# Editing an antibody against a HicB family antitoxin

The target was a HicB family antitoxin from a type II toxin-antitoxin system of Ignavibacteriota, possibly a single domain of the protein.

Target sequence: MKKEYLIIVEKGKNNLSAYVPDLPGCIATAATEKELLKLMEEGIEIHISDMRQRGYRIPSPKTKGFKIETAA

Starting antibody Fv: VH: QVQLQQSGAELVKPGASVKLSCKASGYTFTRFLMNWVRQRPEQGLEWIGWILPRNGQTQYNEKFKGKATLTTDTSSSTAYMQLSRLTSEDSAVYFCARGTIIEGLDYWGQGTLVTVSA VL: DIVMTQSPATLSVTPGDRVSLSCRASQSVRKFLHWYQQKSHESPRLLIKYAKKLESGIPSRFSGSGSGSDFTLSINSVEPEDVGVYYCQNSIPLSPTFGAGTKLELK

Co-folded model of the target and the binder:
Amino acid sequence: MKKEYLIIVEKGKNNLSAYVPDLPGCIATAATEKELLKLMEEGIEIHISDMRQRGYRIPSPKTKGFKIETAA
Amino acid sequence: QVQLQQSGAELVKPGASVKLSCKASGYTFTRFLMNWVRQRPEQGLEWIGWILPRNGQTQYNEKFKGKATLTTDTSSSTAYMQLSRLTSEDSAVYFCARGTIIEGLDYWGQGTLVTVSA
Amino acid sequence: DIVMTQSPATLSVTPGDRVSLSCRASQSVRKFLHWYQQKSHESPRLLIKYAKKLESGIPSRFSGSGSGSDFTLSINSVEPEDVGVYYCQNSIPLSPTFGAGTKLELK
């Protein structure tokens, strides 16, 4: 069964960075969003594979993201 | 420009504790892991652990659990490593290194020499 | 933990030589393998990330290849300033580990 993890993308001065709230340590940077998301997908997969191999419980994706419009 | 400035050399007696610091500048401190790496004389690099300043979460090399304690002060963009119950085996240079763990360690501090001598 | 095995332990070279340094992981790390150079009395410096991507400011004579568990760092034409120790490291979040290093020295 496939799981969906939230990825947070932040714009830096010269690049983009991303992290996974439910998988601490899964962090990457890239020049483009496309490259960044590919790195994050691969990084999440290898991290989960490592946890399984060690017999660790895989953290559930428990973080949700919402966009709320405000008067700004 | 990213810089990691480490605290000065330490000369300590066996059984003591020491707290090393690594002040970060030139980037958003909370966005990256801070790693600590040991290098004993004429030996290779040993990963000690990382801390995520955003939430204080840590991961340790099993070898260093109970020896090293990692903390941060986000208001000063400073990472700390306390080393406890020092023995001569702990004499080494200790580096801090910024990284996104997926990307490796792209910026390194200059290292702090710790010498444990009776 | 993932064991990183580097070979040879020491490599004696003449300037101009083409050299290759090996790094093997005890299990697949896919492309999450990085190379560092440490010159005498200096901090390590990241050379190559993701097995193959050369870091900014690193001379083009350096290159990386491999994926999964077998990786190579190549220096097309060694220069005297390349003397130092080269480390590979996986970046798996639970236990990133370094190889023991390959010392590159001049004959």
């Amino acid at each position: 069964m496939k799981k969906e993890y939230l990825i947070i993308v932040e714009k830096g001065k010269n690049n983009l960075s991303a992290y996974v709230p439910d998988l601490p340590g899964c962090i990457a940077t890239a020049a483009t969003e496309k490259e960044l998301l590919k790195l994050m997908e691969e990084g999440i997969e290898i991290h989960i594979s490592d946890m399984r191999q060690r017999g660790y419980r895989i953290p559930s994706p428990k973080t949700k993201g919402f966009k709320i419009e405000t008067a700004a | 420009q990213v810089q990691l400035q480490q605290s000065g050399a330490e000369l300590v007696k066996p059984g003591a504790s020491v707290k090393l610091s690594c002040k970060a500048s030139g980037y958003t401190f909370t966005r990256f892991l801070m790693n600590w790496v040991r290098q004993r004389p004429e030996q290779g690099l040993e990963w000690i652990g990382w801390i995520l300043p955003r939430n204080g979460q840590t991961q340790y090399n099993e070898k260093f659990k109970g020896k090293a304690t990692l903390t941060t002060d986000t208001s000063s963009s400073t990472a700390y490593m306390q080393l406890s119950r020092l023995t001569s085996e702990d004499s080494a240079v200790y580096f801090c290194a910024r990284g996104t763990i997926i990307e490796g360690l792209d910026y390194w501090g200059q290292g702090t020499l710790v010498t444990v001598s009776a | 933990d993932i064991v990183m095995t580097q070979s040879p332990a020491t490599l004696s070279v003449t300037p101009g030589d083409r050299v290759s340094l090996s790094c093997r992981a005890s299990q697949s790390v896919r492309k999450f393998l990085h190379w560092y150079q440490q010159k005498s009395h200096e901090s390590p410096r990241l050379l190559i990330k993701y097995a193959k991507k050369l870091e900014s400011g690193i001379p083009s004579r350096f290159s990386g290849s491999g994926s999964g568990s077998d990786f190579t760092l190549s220096i097309n034409s060694v220069e005297p300033e390349d003397v130092g120790v080269y480390y590979c490291q996986n970046s798996i979040p639970l236990s990133p580990t370094f190889g023991a290093g390959t010392k590159l020295e001049l004959k």

Numbering is sequential along each chain. The site included target strand residues E10 and I27 to T29, a loop at P24 and G25, and a helical face where L39, I46 and M51 lay among the acidic E35, E42, E45 and D50. The heavy chain mainly covered the strands and loop, and the light chain the helical face.

All structures, and all gains, losses and neutral effects, were computational estimates rather than measurements.

## Heavy CDR-H2 and CDR-H3

Trial 1 changed N to L at heavy position 55, and the variant was predicted to bind about as well as the parent sequence, meaning the best design so far. Neither side chain made lasting contact with the target from this CDR-H2 position, which probably explained the tolerance. The edit was not kept.

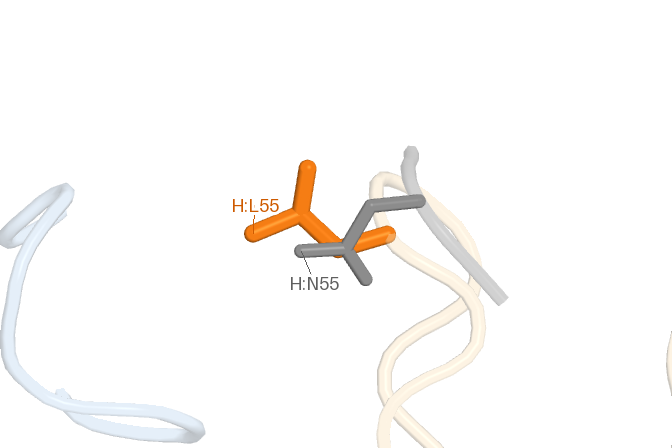
Heavy N to L at position 55, with the old side chain gray and the new one orange; target residues, blue in close-ups, were too distant to draw. Dashes in these pictures mark polar contacts in a single prediction; a bond that most other predictions lack is treated as absent in the text.

In trial 2, E to N at heavy position 103 performed better than the parent sequence in the prediction. Both CDR-H3 residues lay against target A28 and T29 and hydrogen-bonded to T29, including its backbone. The contacts therefore did not explain the gain, although shedding a negative charge near an acidic face may have helped. The edit was carried forward.

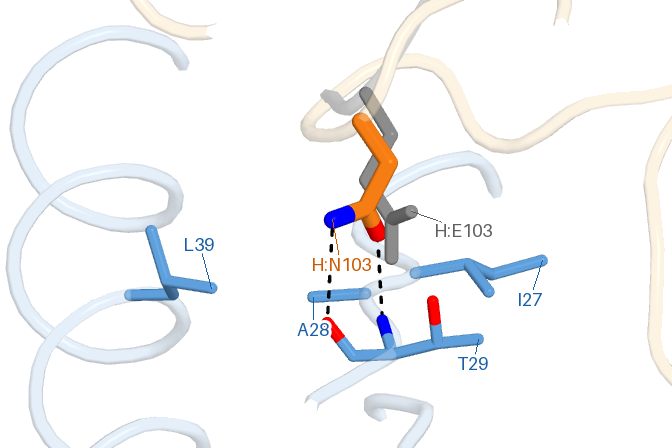
Heavy E to N at position 103, with target I27, A28, T29 and L39.

## Light CDR-L3 and the helical face

Trial 3 introduced P to N at light position 93, which greatly decreased predicted affinity. Proline had rested on target H47, whereas asparagine met target D50 in a shifted pose. Some new contacts formed, but heavy R54 lost its salt bridge to target E10, and heavy L33 and W50 lost packing against target I27 and G25. Proline's rigid ring may have held the loop in a shape that seated both chains, and it was retained.

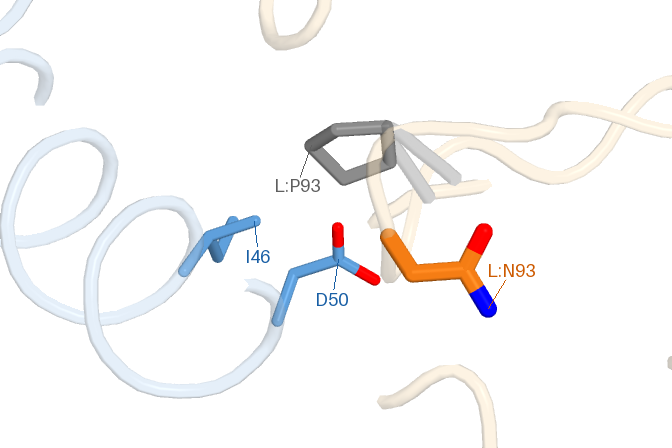
Light P to N at position 93, with target I46 and D50 and the old binder overlaid on the new pose.

## The heavy chain along the target strand

In trial 4, N to S at heavy position 103 appeared to impair modelled binding. Asparagine's packing on target A28 and T29 and its hydrogen bonding to T29 disappeared, with no stable replacement. Serine was probably too short to reach the strand, so asparagine stayed.

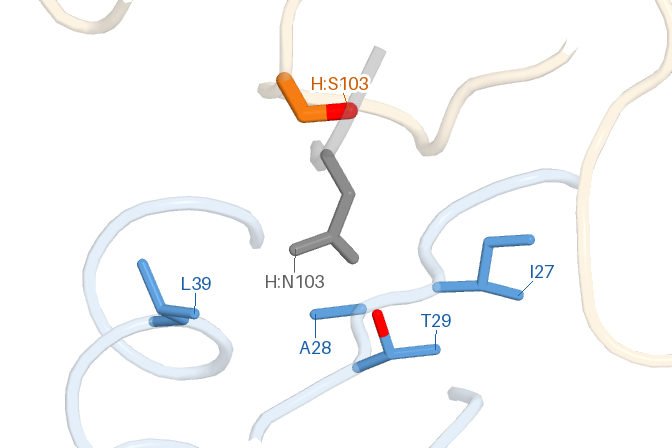
Heavy N to S at position 103, with target I27, A28, T29 and L39.

Trial 5 changed T to I at heavy position 100, and the variant was expected to bind less avidly than the parent sequence. This CDR-H3 threonine had touched target I27 and A28 and hydrogen-bonded to the I27 backbone. Isoleucine extended the packing to target T29 but had no hydroxyl for the bond. The extra nonpolar contact apparently did not compensate, and the edit was dropped.

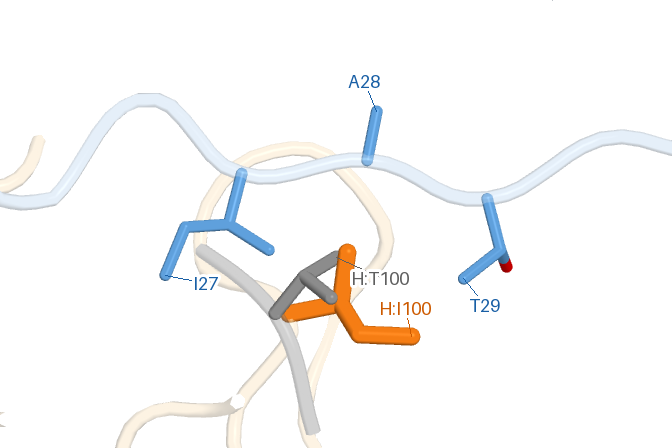
Heavy T to I at position 100, with target I27, A28 and T29.

In trial 6, L to D at heavy position 52 was computed to outperform the parent sequence. Both CDR-H2 residues only grazed target I27, while light L94 moved from target H47 to D50. The local contacts offered no clear explanation, though a bulky hydrophobic group with little to pack against may have been a liability. The edit was carried forward.

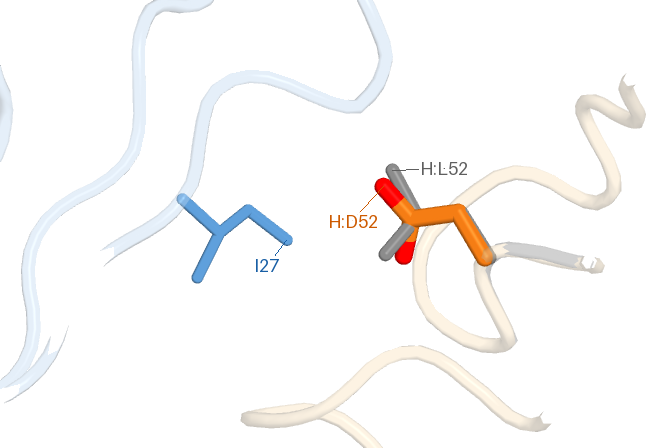
Heavy L to D at position 52, with target I27.

## CDR-L1 and CDR-H1

Trial 7 introduced F to N at light position 32 and left predicted affinity about unchanged. The ring had covered target E42, G43 and I46. Asparagine kept the I46 contact and hydrogen-bonded to E42, whose salt bridge passed from light K31 to light R30. Polar contact seemed to offset lost packing, and the parent sequence stood.

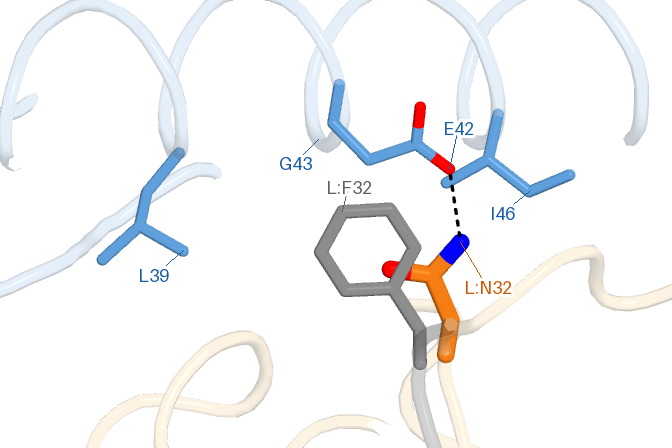
Light F to N at position 32, with target L39, E42, G43 and I46.

In trial 8, L to Y at heavy position 33 appeared to have little effect on computed binding. Tyrosine preserved leucine's contacts with target G25 and I27 and added a hydrogen bond to the G25 backbone. Light chain contacts also rearranged, with light L94 losing target D50 and M51 but regaining H47. These changes may have cancelled out, and leucine was retained.

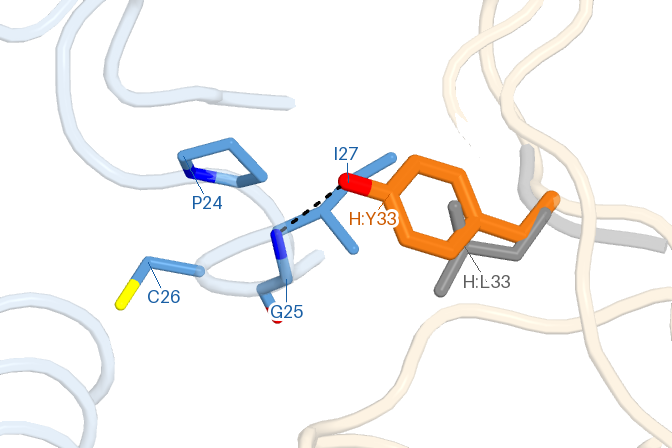
Heavy L to Y at position 33, with target P24, G25, C26 and I27.

## Around the target loop

Trial 9 combined Q to Y at heavy position 57 with S to V at light position 28, and the variant was predicted to bind more avidly than the parent sequence. Tyrosine, like glutamine, lay on target P24, while the CDR-L1 position had no persistent contact before or after. Heavy D52 now touched target G25 and hydrogen-bonded to its backbone, and light P93 reached target D50. Aromatic rings often pack well against proline, but this trial could not separate the edits. Both were carried forward.

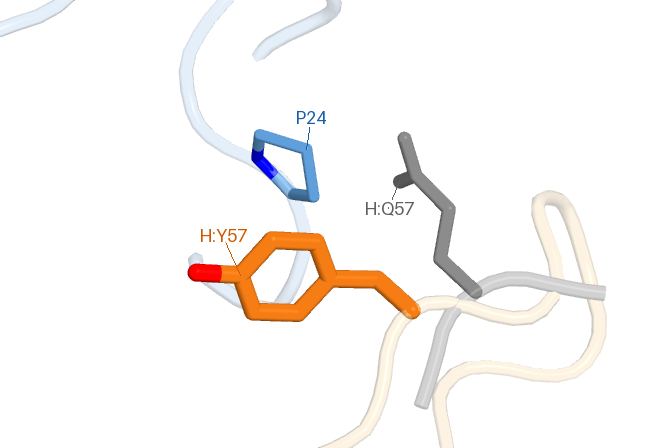
Heavy Q to Y at position 57, with target P24.

In trial 10, D to L at heavy position 52 together with Y to Q at heavy position 57 performed far worse than the parent sequence in the model. Glutamine still met target P24, but leucine merely brushed target I27, giving up aspartate's hold on G25. Light P93 lost target I46 and D50, and light L94 lost its backbone hydrogen bond to D50. Light V28 evidently could not sustain the earlier gain without these heavy residues. Neither reversal was kept.

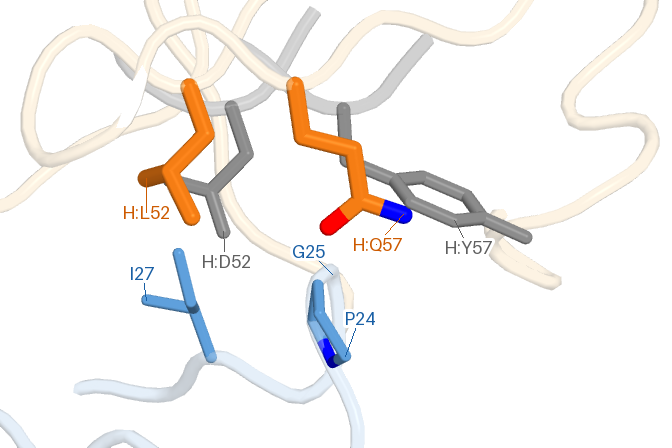
Heavy D to L at position 52 and Y to Q at position 57, with target P24, G25 and I27.

Trial 11 introduced L to E at heavy position 33, which decreased predicted affinity. Glutamate touched target G25 and I27 just as leucine had. Since tyrosine was tolerated, the likely cost was placing a charge against a nonpolar patch without a partner. The edit was discarded.

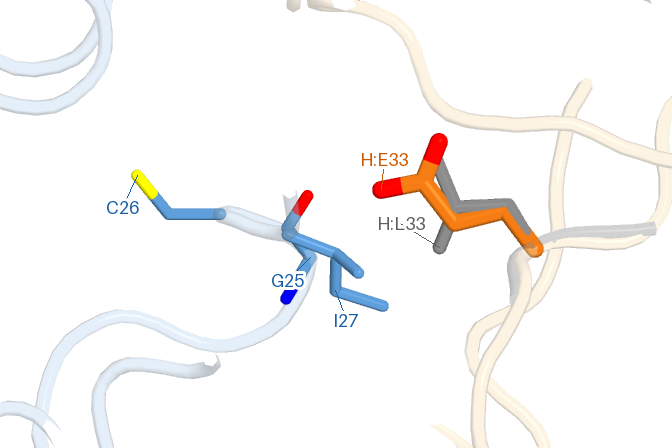
Heavy L to E at position 33, with target G25, C26 and I27.

## Polar contacts of CDR-H3 and CDR-L1

In trial 12, N to K at heavy position 103 appeared to weaken computed binding. Lysine hydrogen-bonded to target T29 but lost asparagine's backbone bond and packing there, and heavy D52 disengaged from target G25. Alongside the glutamate and serine results, this suggested a preference for a neutral, medium-length polar side chain. Asparagine remained.

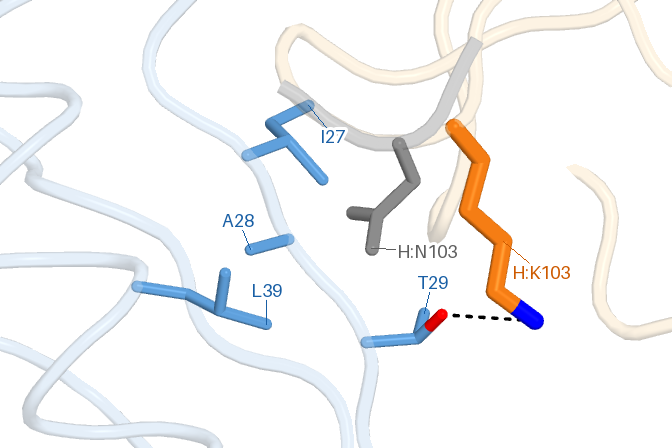
Heavy N to K at position 103, with target I27, A28, T29 and L39.

Trial 13 changed R to K at light position 30, and the variant was expected to bind about as well as the parent sequence. Arginine had formed a salt bridge with target E45, which lysine scarcely reached. That bridge probably contributed little, as is common for ion pairs exposed to water. The edit was not adopted.

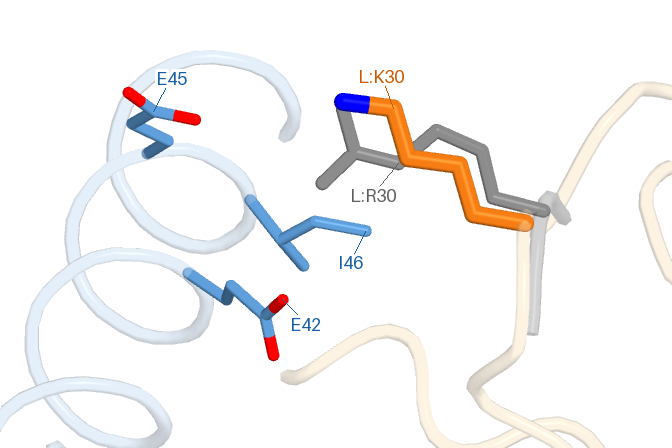
Light R to K at position 30, with target E42, E45 and I46.

## CDR-H2 and CDR-L3

In trial 14, D to G at heavy position 52 was predicted to perform on par with the parent sequence. Glycine lost the packing and backbone hydrogen bond at target G25. Among other shifts, heavy W50 gained target P24 and light D1 lost its salt bridge to target R54. Aspartate's bond thus seemed dispensable, although aspartate was kept.

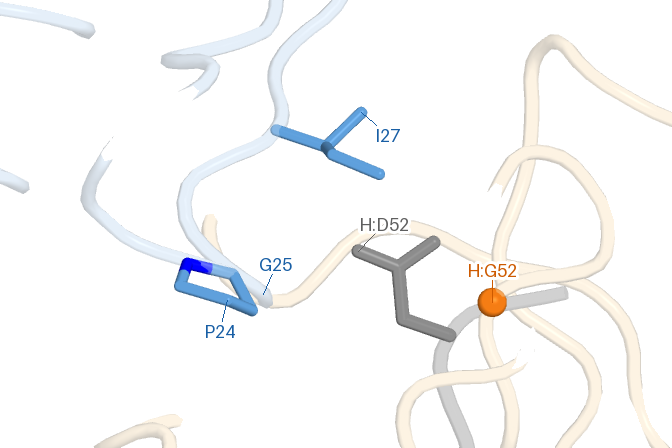
Heavy D to G at position 52, with target P24, G25 and I27.

Trial 15 introduced D to L at heavy position 52 alone, which lowered predicted affinity. Contact with target G25 gave way to a glancing touch on I27, and heavy L33 also lost G25. Because glycine was tolerated, leucine's hydrophobic bulk was a likelier cause than the missing bond. The loss was smaller than in trial 10, suggesting that heavy Y57 helped, at least alongside this leucine. The parent sequence stood.

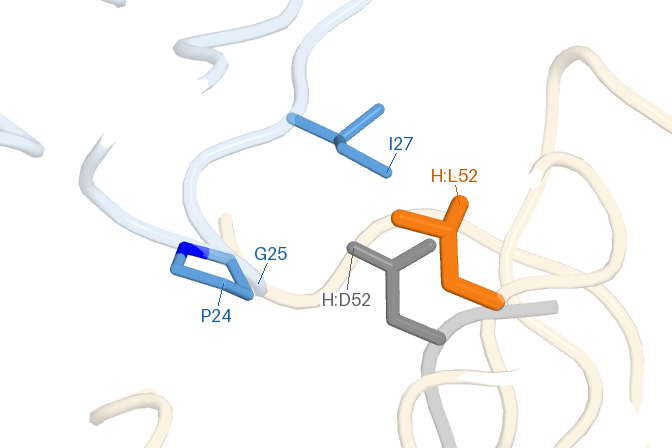
Heavy D to L at position 52, with target P24, G25 and I27.

In trial 16, L to Y at light position 94 appeared to make little difference to modelled binding. Both residues lay against target D50, M51, R54 and Y56 and bonded to D50 through their own backbone. Tyrosine added a hydrogen bond to target H47, while heavy R31 moved from target N15 and S17 to E10 and K11. The shared contacts probably mattered most, and leucine stayed.

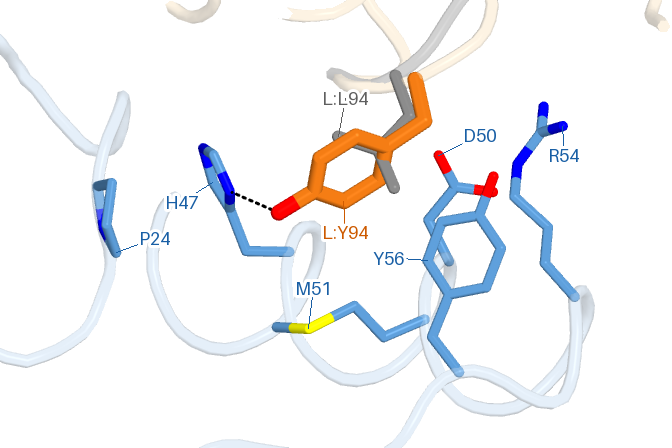
Light L to Y at position 94, with target P24, H47, D50, M51, R54 and Y56.

## The whole interface

The best design came from trial 9 and carried heavy D52, Y57 and N103 with light V28. It was predicted to bind far better than the start, with a confidently modelled interface.

Final sequence: VH: QVQLQQSGAELVKPGASVKLSCKASGYTFTRFLMNWVRQRPEQGLEWIGWIDPRNGYTQYNEKFKGKATLTTDTSSSTAYMQLSRLTSEDSAVYFCARGTIINGLDYWGQGTLVTVSA VL: DIVMTQSPATLSVTPGDRVSLSCRASQVVRKFLHWYQQKSHESPRLLIKYAKKLESGIPSRFSGSGSGSDFTLSINSVEPEDVGVYYCQNSIPLSPTFGAGTKLELK

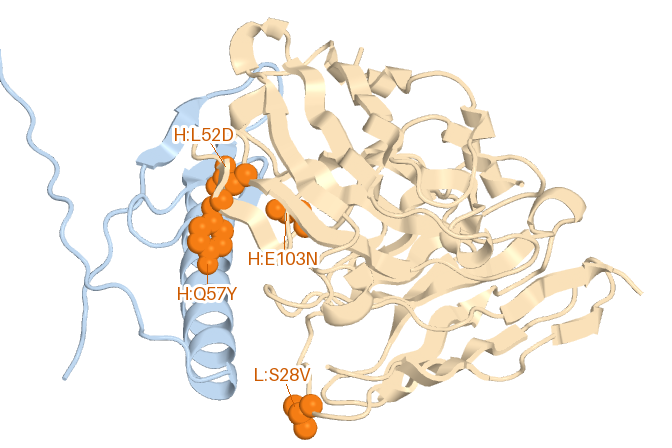
The final complex, with the target pale blue, the binder pale orange and side chains that differ from the start as orange spheres.

Along the target strand and loop, the predictions favored asparagine at heavy 103, reaching the target T29 backbone, over shorter or charged residues. They preferred threonine to isoleucine at heavy 100, although its hydrogen bond was absent from the final model. They also favored uncharged leucine or tyrosine at heavy 33, aspartate or glycine at heavy 52, and probably tyrosine at heavy 57 against target P24.

On the helical face, they favored proline at light 93 and accepted leucine or tyrosine at light 94. Light 32 could be aromatic or an amide. Basic light residues 30, 31 and 53 paired with target glutamates, though the bridge from light 30 seemed expendable. The predictions argued against charge at heavy 33 or 103, hydrophobic bulk at heavy 52 or 100, and giving up the rigid light P93.